A tyrosine, set just after a proline in a helix, is the landmark of this site on an N-acetyltransferase from Kocuria. Nearby lie a stretch of sheet and a loop leading into another helix. The binder is an 81-residue minibinder. Every structure and binding effect here is a computational prediction, with no experimental measurement behind it.

Target: MTQNPEISLQHNAERNAIELFDGDQKIGEVDYLEAHTPDGAAAWNMVHTGVRPQHRNRGLASQLVRFAMETAREHDRKVIPSCPYIQVWLRKNPDYQDLTS

Starting binder: DKNYILLSPTFYYFKGELYGHLIFWNKKKKEEEVFGAEFEYDKDNKYYAAEAYKDESDLRVEAYVKFYSPNIYDLIIIFLN

Co-folded model of the target and the binder:
Amino acid sequence: MTQNPEISLQHNAERNAIELFDGDQKIGEVDYLEAHTPDGAAAWNMVHTGVRPQHRNRGLASQLVRFAMETAREHDRKVIPSCPYIQVWLRKNPDYQDLTS
Amino acid sequence: DKNYILLSPTFYYFKGELYGHLIFWNKKKKEEEVFGAEFEYDKDNKYYAAEAYKDESDLRVEAYVKFYSPNIYDLIIIFLN
């Protein structure tokens, strides 16, 4: 069985979202608000994470969040992890915890 | 389920829909696991219902929430085989 070549991730800056696609169908997203940390650094407040139920049990939510963290880093943004899924994800992925400082 | 302890139910609205993340402790794996829920409102019975899934398995739960205020609610969780 081959990998899932139609799965793709993109940053939709107009919608303040990281979007997950299966072919042409959006099946998940991380949504953020532009914000600042308490000490004034520019940040993305990541408020929602979702993957369509029929596409769960595939590890896609973790891939989506990882991409969102890398995208925030590329844009020189800290991360405010308001979404509970992302809070748990960060505890399991300490290499990204520098983004929340 | 005897392997799971509910640590924290969280609820929030996004674009008019009620979502939840049910944070469980998995006693066997000794780690946190998150079941995500997208709730639908049942107007006849006046509660929210969802099936909640985690990303890594076929295990699912049914969740039922009835709010009396933003901070006071009844929550029922049913593990499905």

Each step changes the binder and is compared with the working design, the best one so far.

## Step 1: Position 58

Problem: Does Asp58 to Pro strengthen or weaken the predicted complex?

Solution: It does neither, so Asp stays. This loop residue hydrogen-bonds to target Asn57, whereas Pro only grazes target Arg56 and Asn57. That bond seems to count for little.

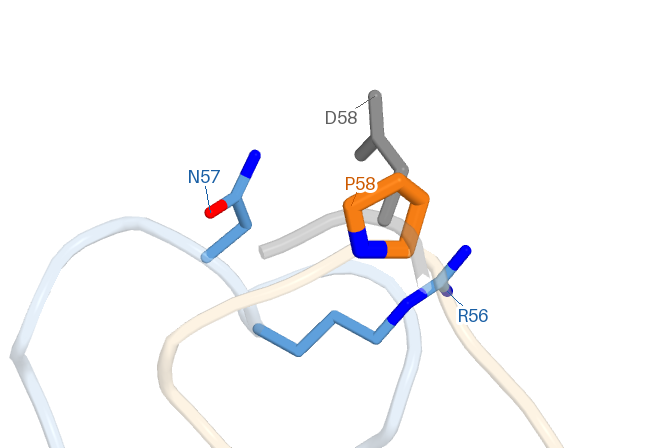
Asp58 to Pro near target Arg56 and Asn57, with the old side chain gray, the new one orange and target residues blue. Each close-up shows one of several predicted models, with close polar atoms joined by dashes; the text goes by what most predictions agree on, which may be fewer bonds.

## Step 2: Position 36

Problem: Does Gly36 to Leu give better predicted affinity?

Solution: Yes, far better, and Leu joins the working design. In the third strand, Gly offers only a backbone hydrogen bond to target Arg56. Leu instead rests against target Tyr85, probably burying nonpolar surface that Gly leaves open. Binder His21 and Asp55 also gain hydrogen bonds to the target's backbone.

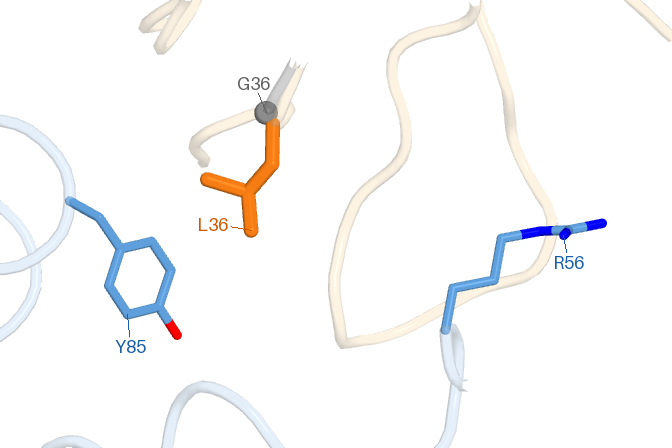
Gly36 to Leu with target Arg56 and Tyr85.

## Step 3: Positions 33 and 57

Problem: With Glu33 to Arg and Ser57 to His, is the binder expected to hold on as well?

Solution: No, much less well, and neither is kept. Glu33 brushes target Lys92, while Arg finds no steady partner. Ser57's backbone hydrogen bond to target Asn57 disappears, and binder Asp55 loses bonds to the backbone of target Gly59, Leu60 and Ser62. The binder's loop may be displaced, but neither change can be blamed alone.

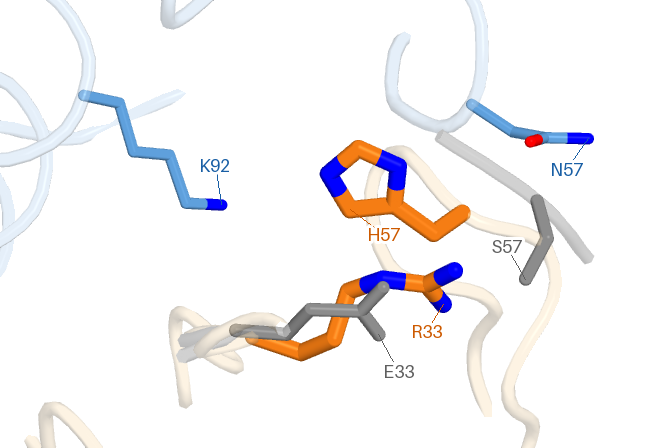
Glu33 to Arg and Ser57 to His with target Asn57 and Lys92.

## Step 4: Position 55

Problem: Would passing over Asp55 to Glu mean missing a better binder?

Solution: No, predicted binding declines, so Asp stays. From its loop, Asp55 pairs backbones with target Asn57, Arg58 and Gly59 and hydrogen-bonds to the backbone from Gly59 through Ser62. Glu keeps only the bonds to Gly59 and Leu60. Exposed amides at the start of a helix welcome a carboxylate, but Glu's extra carbon probably spoils the fit.

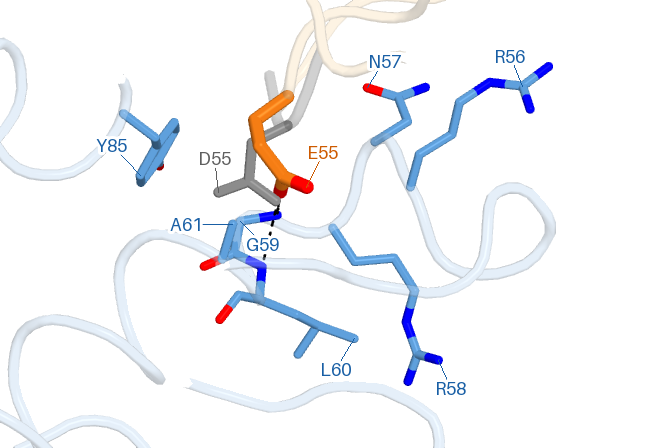
Asp55 to Glu beside target Arg56 through Ala61 and Tyr85.

## Step 5: Position 57

Problem: Suppose we change Ser57 to Thr. Is the binder predicted to become poorer?

Solution: Yes, and Ser stays. Both loop residues make the same backbone hydrogen bond to target Asn57, so the contacts do not explain the decline.

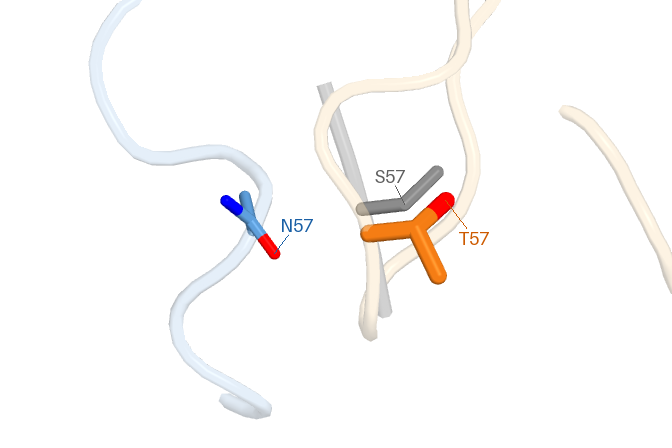
Ser57 to Thr with target Asn57.

## Step 6: Position 53

Problem: Does Tyr53 to Thr strengthen or weaken the modelled complex?

Solution: Neither, so Tyr remains. In the fifth strand, Tyr lies against target Pro53 and Arg56 and hydrogen-bonds to target Val51's backbone. Thr concentrates on Arg56, hydrogen-bonding to it. That arginine also gains contacts with binder Leu36 and a salt bridge to binder Glu38, while parting from the like-charged binder Arg60. Gains and losses apparently cancel.

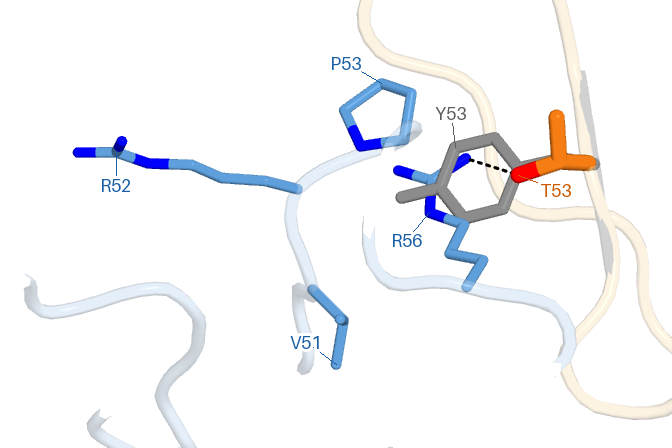
Tyr53 to Thr with target Val51, Arg52, Pro53 and Arg56.

## Step 7: Position 32

Problem: Does Glu32 to His improve the computed affinity?

Solution: No, it is poorer, and Glu stays. This third-strand residue leans on target Val88 and forms a salt bridge with target Arg91. His retains only the backbone hydrogen bond to target Lys92, suggesting that Glu's reach and negative charge matter.

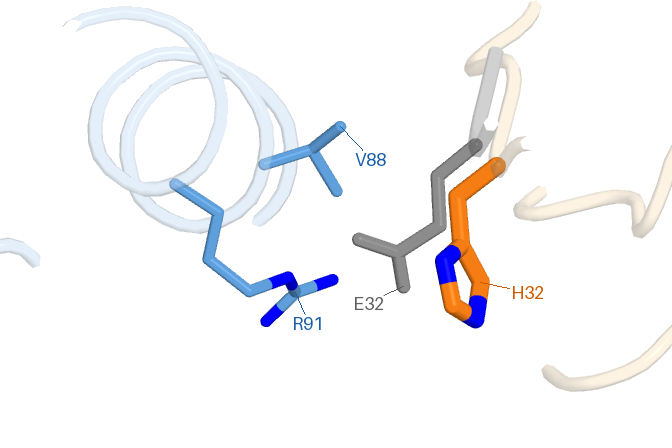
Glu32 to His with target Val88 and Arg91.

## Step 8: Position 19

Problem: After Tyr19 to His, does the binder hold on as well in the model?

Solution: No, less well, so Tyr stays. Either ring in this second-strand position sits against target His48, though binder Arg60 loses its packing with target Arg56. Perhaps the larger ring covers His48 better, but the contacts leave the cause unclear.

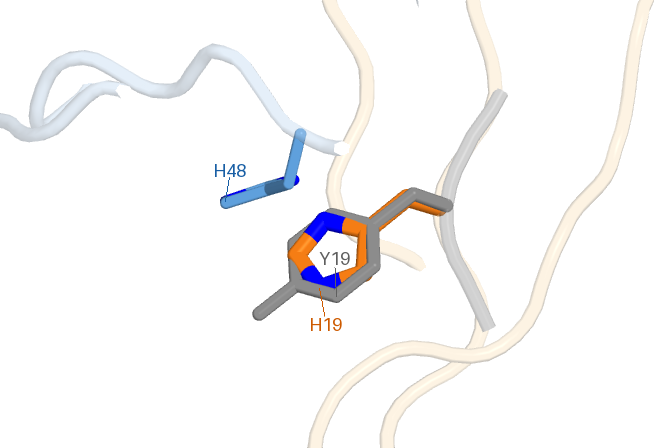
Tyr19 to His with target His48.

## Step 9: Positions 12 and 23

Problem: Would skipping Tyr12 to Gln together with Ile23 to Val cost us a better binder?

Solution: No, predicted binding falls, and both are discarded. In the first strand, Tyr12 packs against target His48 and hydrogen-bonds to it, whereas Gln bonds to target Val47's backbone. In the second, the shorter Val scarcely reaches target Val88, which Ile covers. Binder His21 also loses packing on target Tyr85. A new salt bridge from binder Lys15 to target Glu29 apparently cannot compensate, and the two changes' effects cannot be separated.

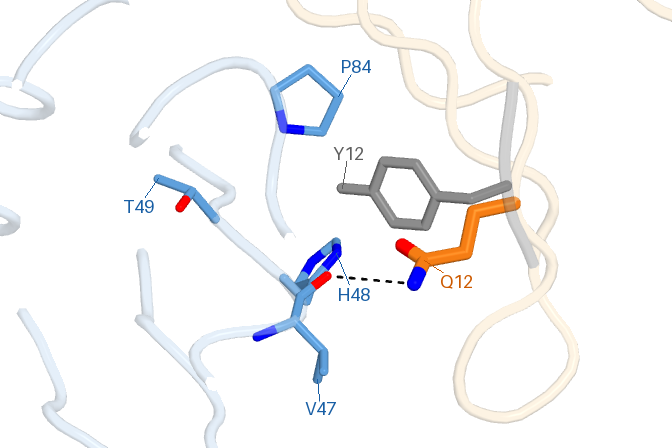
Tyr12 to Gln with target Val47, His48, Thr49 and Pro84.

## Step 10: Position 34

Problem: Suppose we change Val34 to Ile. Would predicted binding suffer?

Solution: Yes, severely, so Val stays. From the third strand, Val nestles against target Tyr85 and Val88. With Ile, the model cannot place the binder reliably, so there are no new contacts to read. The space may be too tight for another carbon.

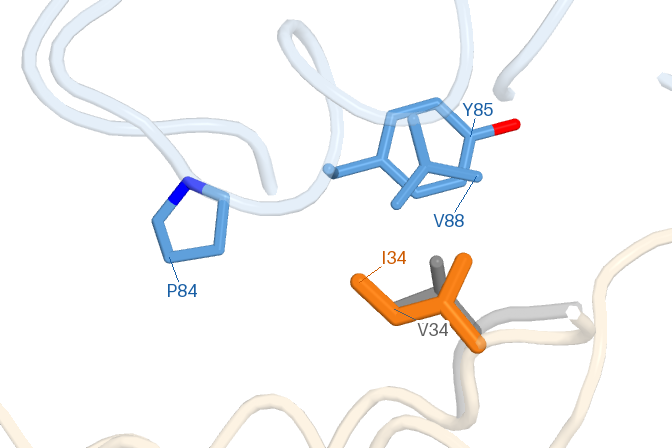
Val34 to Ile with target Pro84, Tyr85 and Val88.

## Step 11: Position 54

Problem: Does Lys54 to Ser strengthen or weaken the computed complex?

Solution: It strengthens it, and Ser is carried forward. Lys only skims target Arg56 and Asn57, while Ser takes over binder Asp55's backbone pairing with Asn57. Binder Glu56 gains a salt bridge to target Lys92, and binder Tyr12 reaches target Pro84. A small, uncharged residue may let this loop settle beside the arginine-rich target loop.

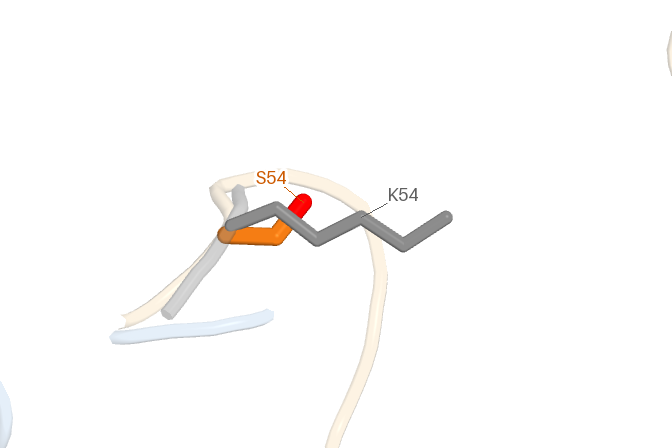
Lys54 to Ser, with no target residue close enough to be drawn.

## Step 12: Positions 21 and 53

Problem: Do His21 to Asn and Tyr53 to Ser together give better predicted affinity?

Solution: Yes, and both enter the working design. In the second strand, Asn keeps His21's packing on target Pro84 and Tyr85 and its bond to Tyr85's backbone, losing the bond to target Thr49. Ser53 trades Tyr's packing for a hydrogen bond to target Arg56, which now engages binder Leu36 and Glu38 instead of binder Asp58. Thr produced similar contacts without a gain, so the credit belongs to the pair.

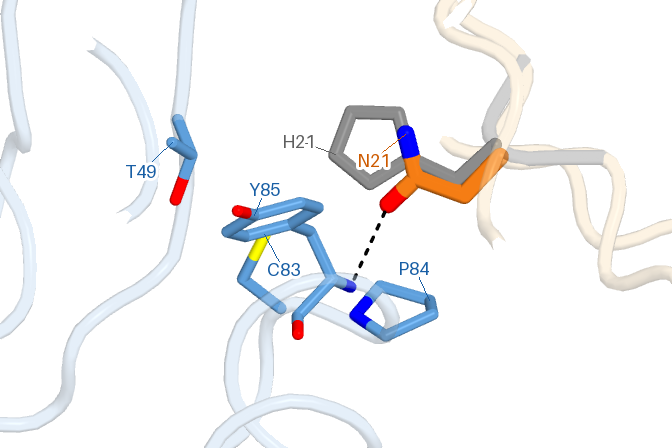
His21 to Asn with target Thr49, Cys83, Pro84 and Tyr85.

## Step 13: Position 55

Problem: With Asp55 to Pro, is the binder expected to keep its grip?

Solution: No, it holds far less well, and Asp stays. Pro touches target Ala61 and Tyr85 and pairs backbones with target Asn57, but the bonds to target Arg58 through Ala61 vanish. So does binder Glu56's salt bridge. With neither a carboxylate nor a backbone NH, Pro presumably cannot anchor the loop.

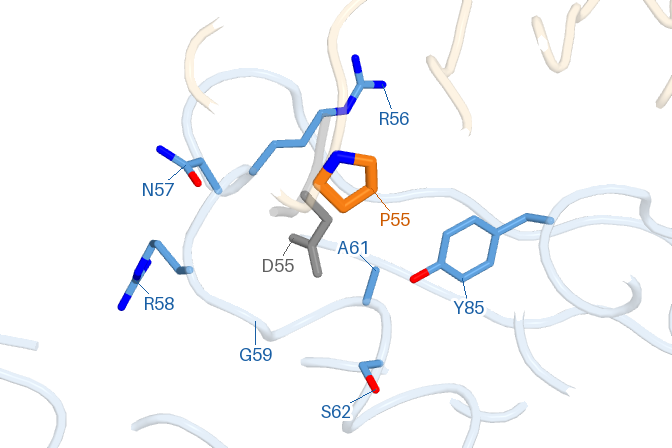
Asp55 to Pro beside target Arg56 through Gly59, Ala61, Ser62 and Tyr85.

## Step 14: Position 53

Problem: Would leaving out Ser53 to Lys mean overlooking a better binder?

Solution: No, modelled binding declines, so Ser stays. Lys gives up the hydrogen bond to target Arg56 and merely brushes target Pro53, while binder Leu36 and Asp55 lose contacts too. Tyr, Thr and Ser are all uncharged, so a positive charge near Arg56 is a plausible culprit.

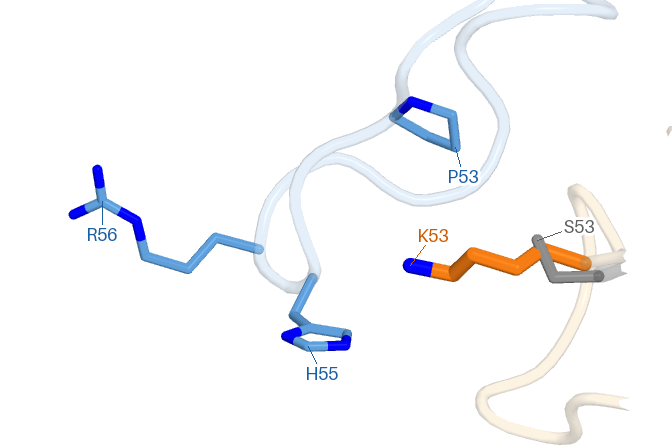
Ser53 to Lys with target Pro53, His55 and Arg56.

## Step 15: Position 23

Problem: Suppose we change Ile23 to Met. Does the model expect a poorer binder?

Solution: Yes, much poorer, and Ile stays. Ile sits against target Val88, whereas Met makes only glancing contact with it and target Arg91. Binder Asn21 also loses packing on target Tyr85. Being nonpolar seems insufficient here without Ile's length and branched shape.

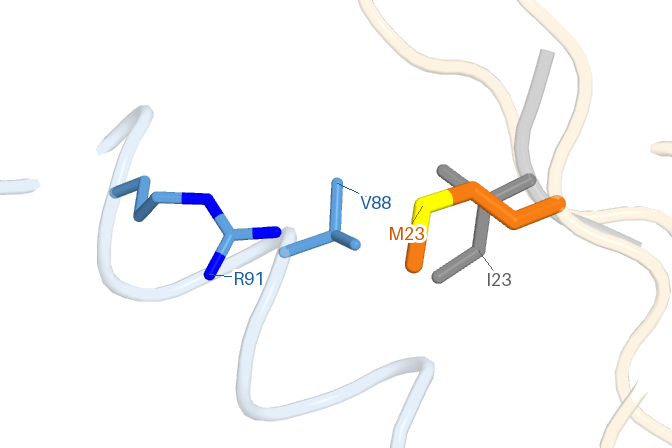
Ile23 to Met with target Val88 and Arg91.

## Step 16: Position 56

Problem: Does Glu56 to His strengthen or weaken the predicted complex?

Solution: It weakens it, so Glu stays. This loop residue's salt bridge to target Lys92 gives way to faint contacts with target Asn57, Gly59 and Tyr85. Binder Asp58 regains a hydrogen bond to Asn57, apparently too little to replace the charge pair.

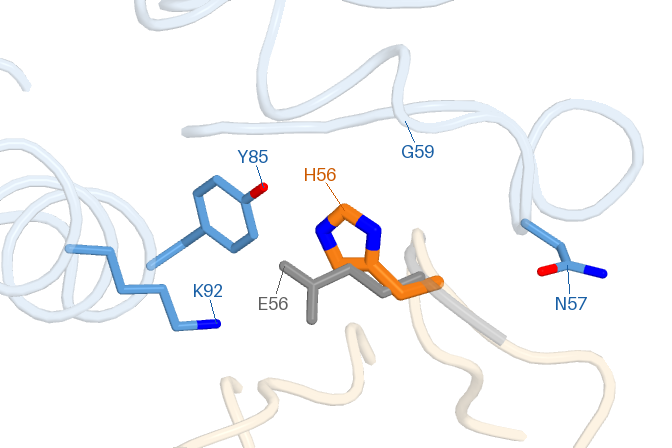
Glu56 to His with target Asn57, Gly59, Tyr85 and Lys92.

## What this target wants

The best design carries His21 to Asn, Gly36 to Leu, Tyr53 to Ser and Lys54 to Ser. It is predicted to bind far better than the start, with a confidently modelled interface.

Final binder: DKNYILLSPTFYYFKGELYGNLIFWNKKKKEEEVFLAEFEYDKDNKYYAAEASSDESDLRVEAYVKFYSPNIYDLIIIFLN

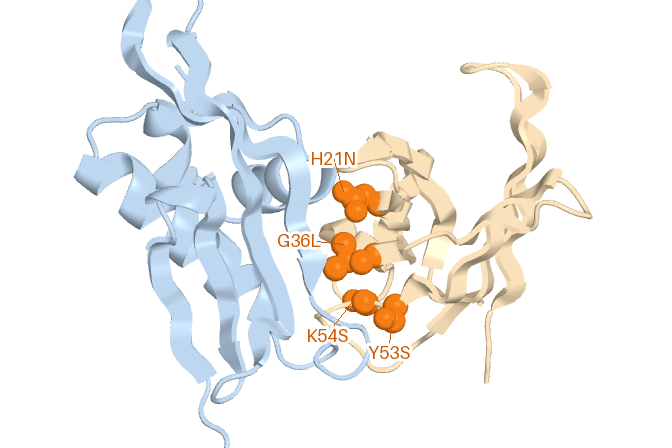
The whole final complex, with the target pale blue, the binder pale orange and side chains that differ from the start as orange spheres.

The predictions favor closely fitted nonpolar side chains over target Tyr85 and Val88: binder Leu36, Val34 and Ile23, with Asn21 bonding to Tyr85's backbone. They favor the aromatic binder Tyr12 and Tyr19 around target His48, where the unvaried Phe14 also sits.

At the target's loop and helix start, they favor a short carboxylate, binder Asp55, flanked by the small Ser54 and Ser57. The target's positive residues suit acidic partners: binder Glu32 for Arg91, Glu56 for Lys92, and Glu38, helped by the hydroxyl of Ser53, for Arg56.

They disfavor lysine at binder positions 53 and 54, histidine in place of the bridging glutamates, and Glu or Pro at 55. Even Ile at 34 or Met at 23 brings a large predicted loss, so shape seems to matter as much as chemistry.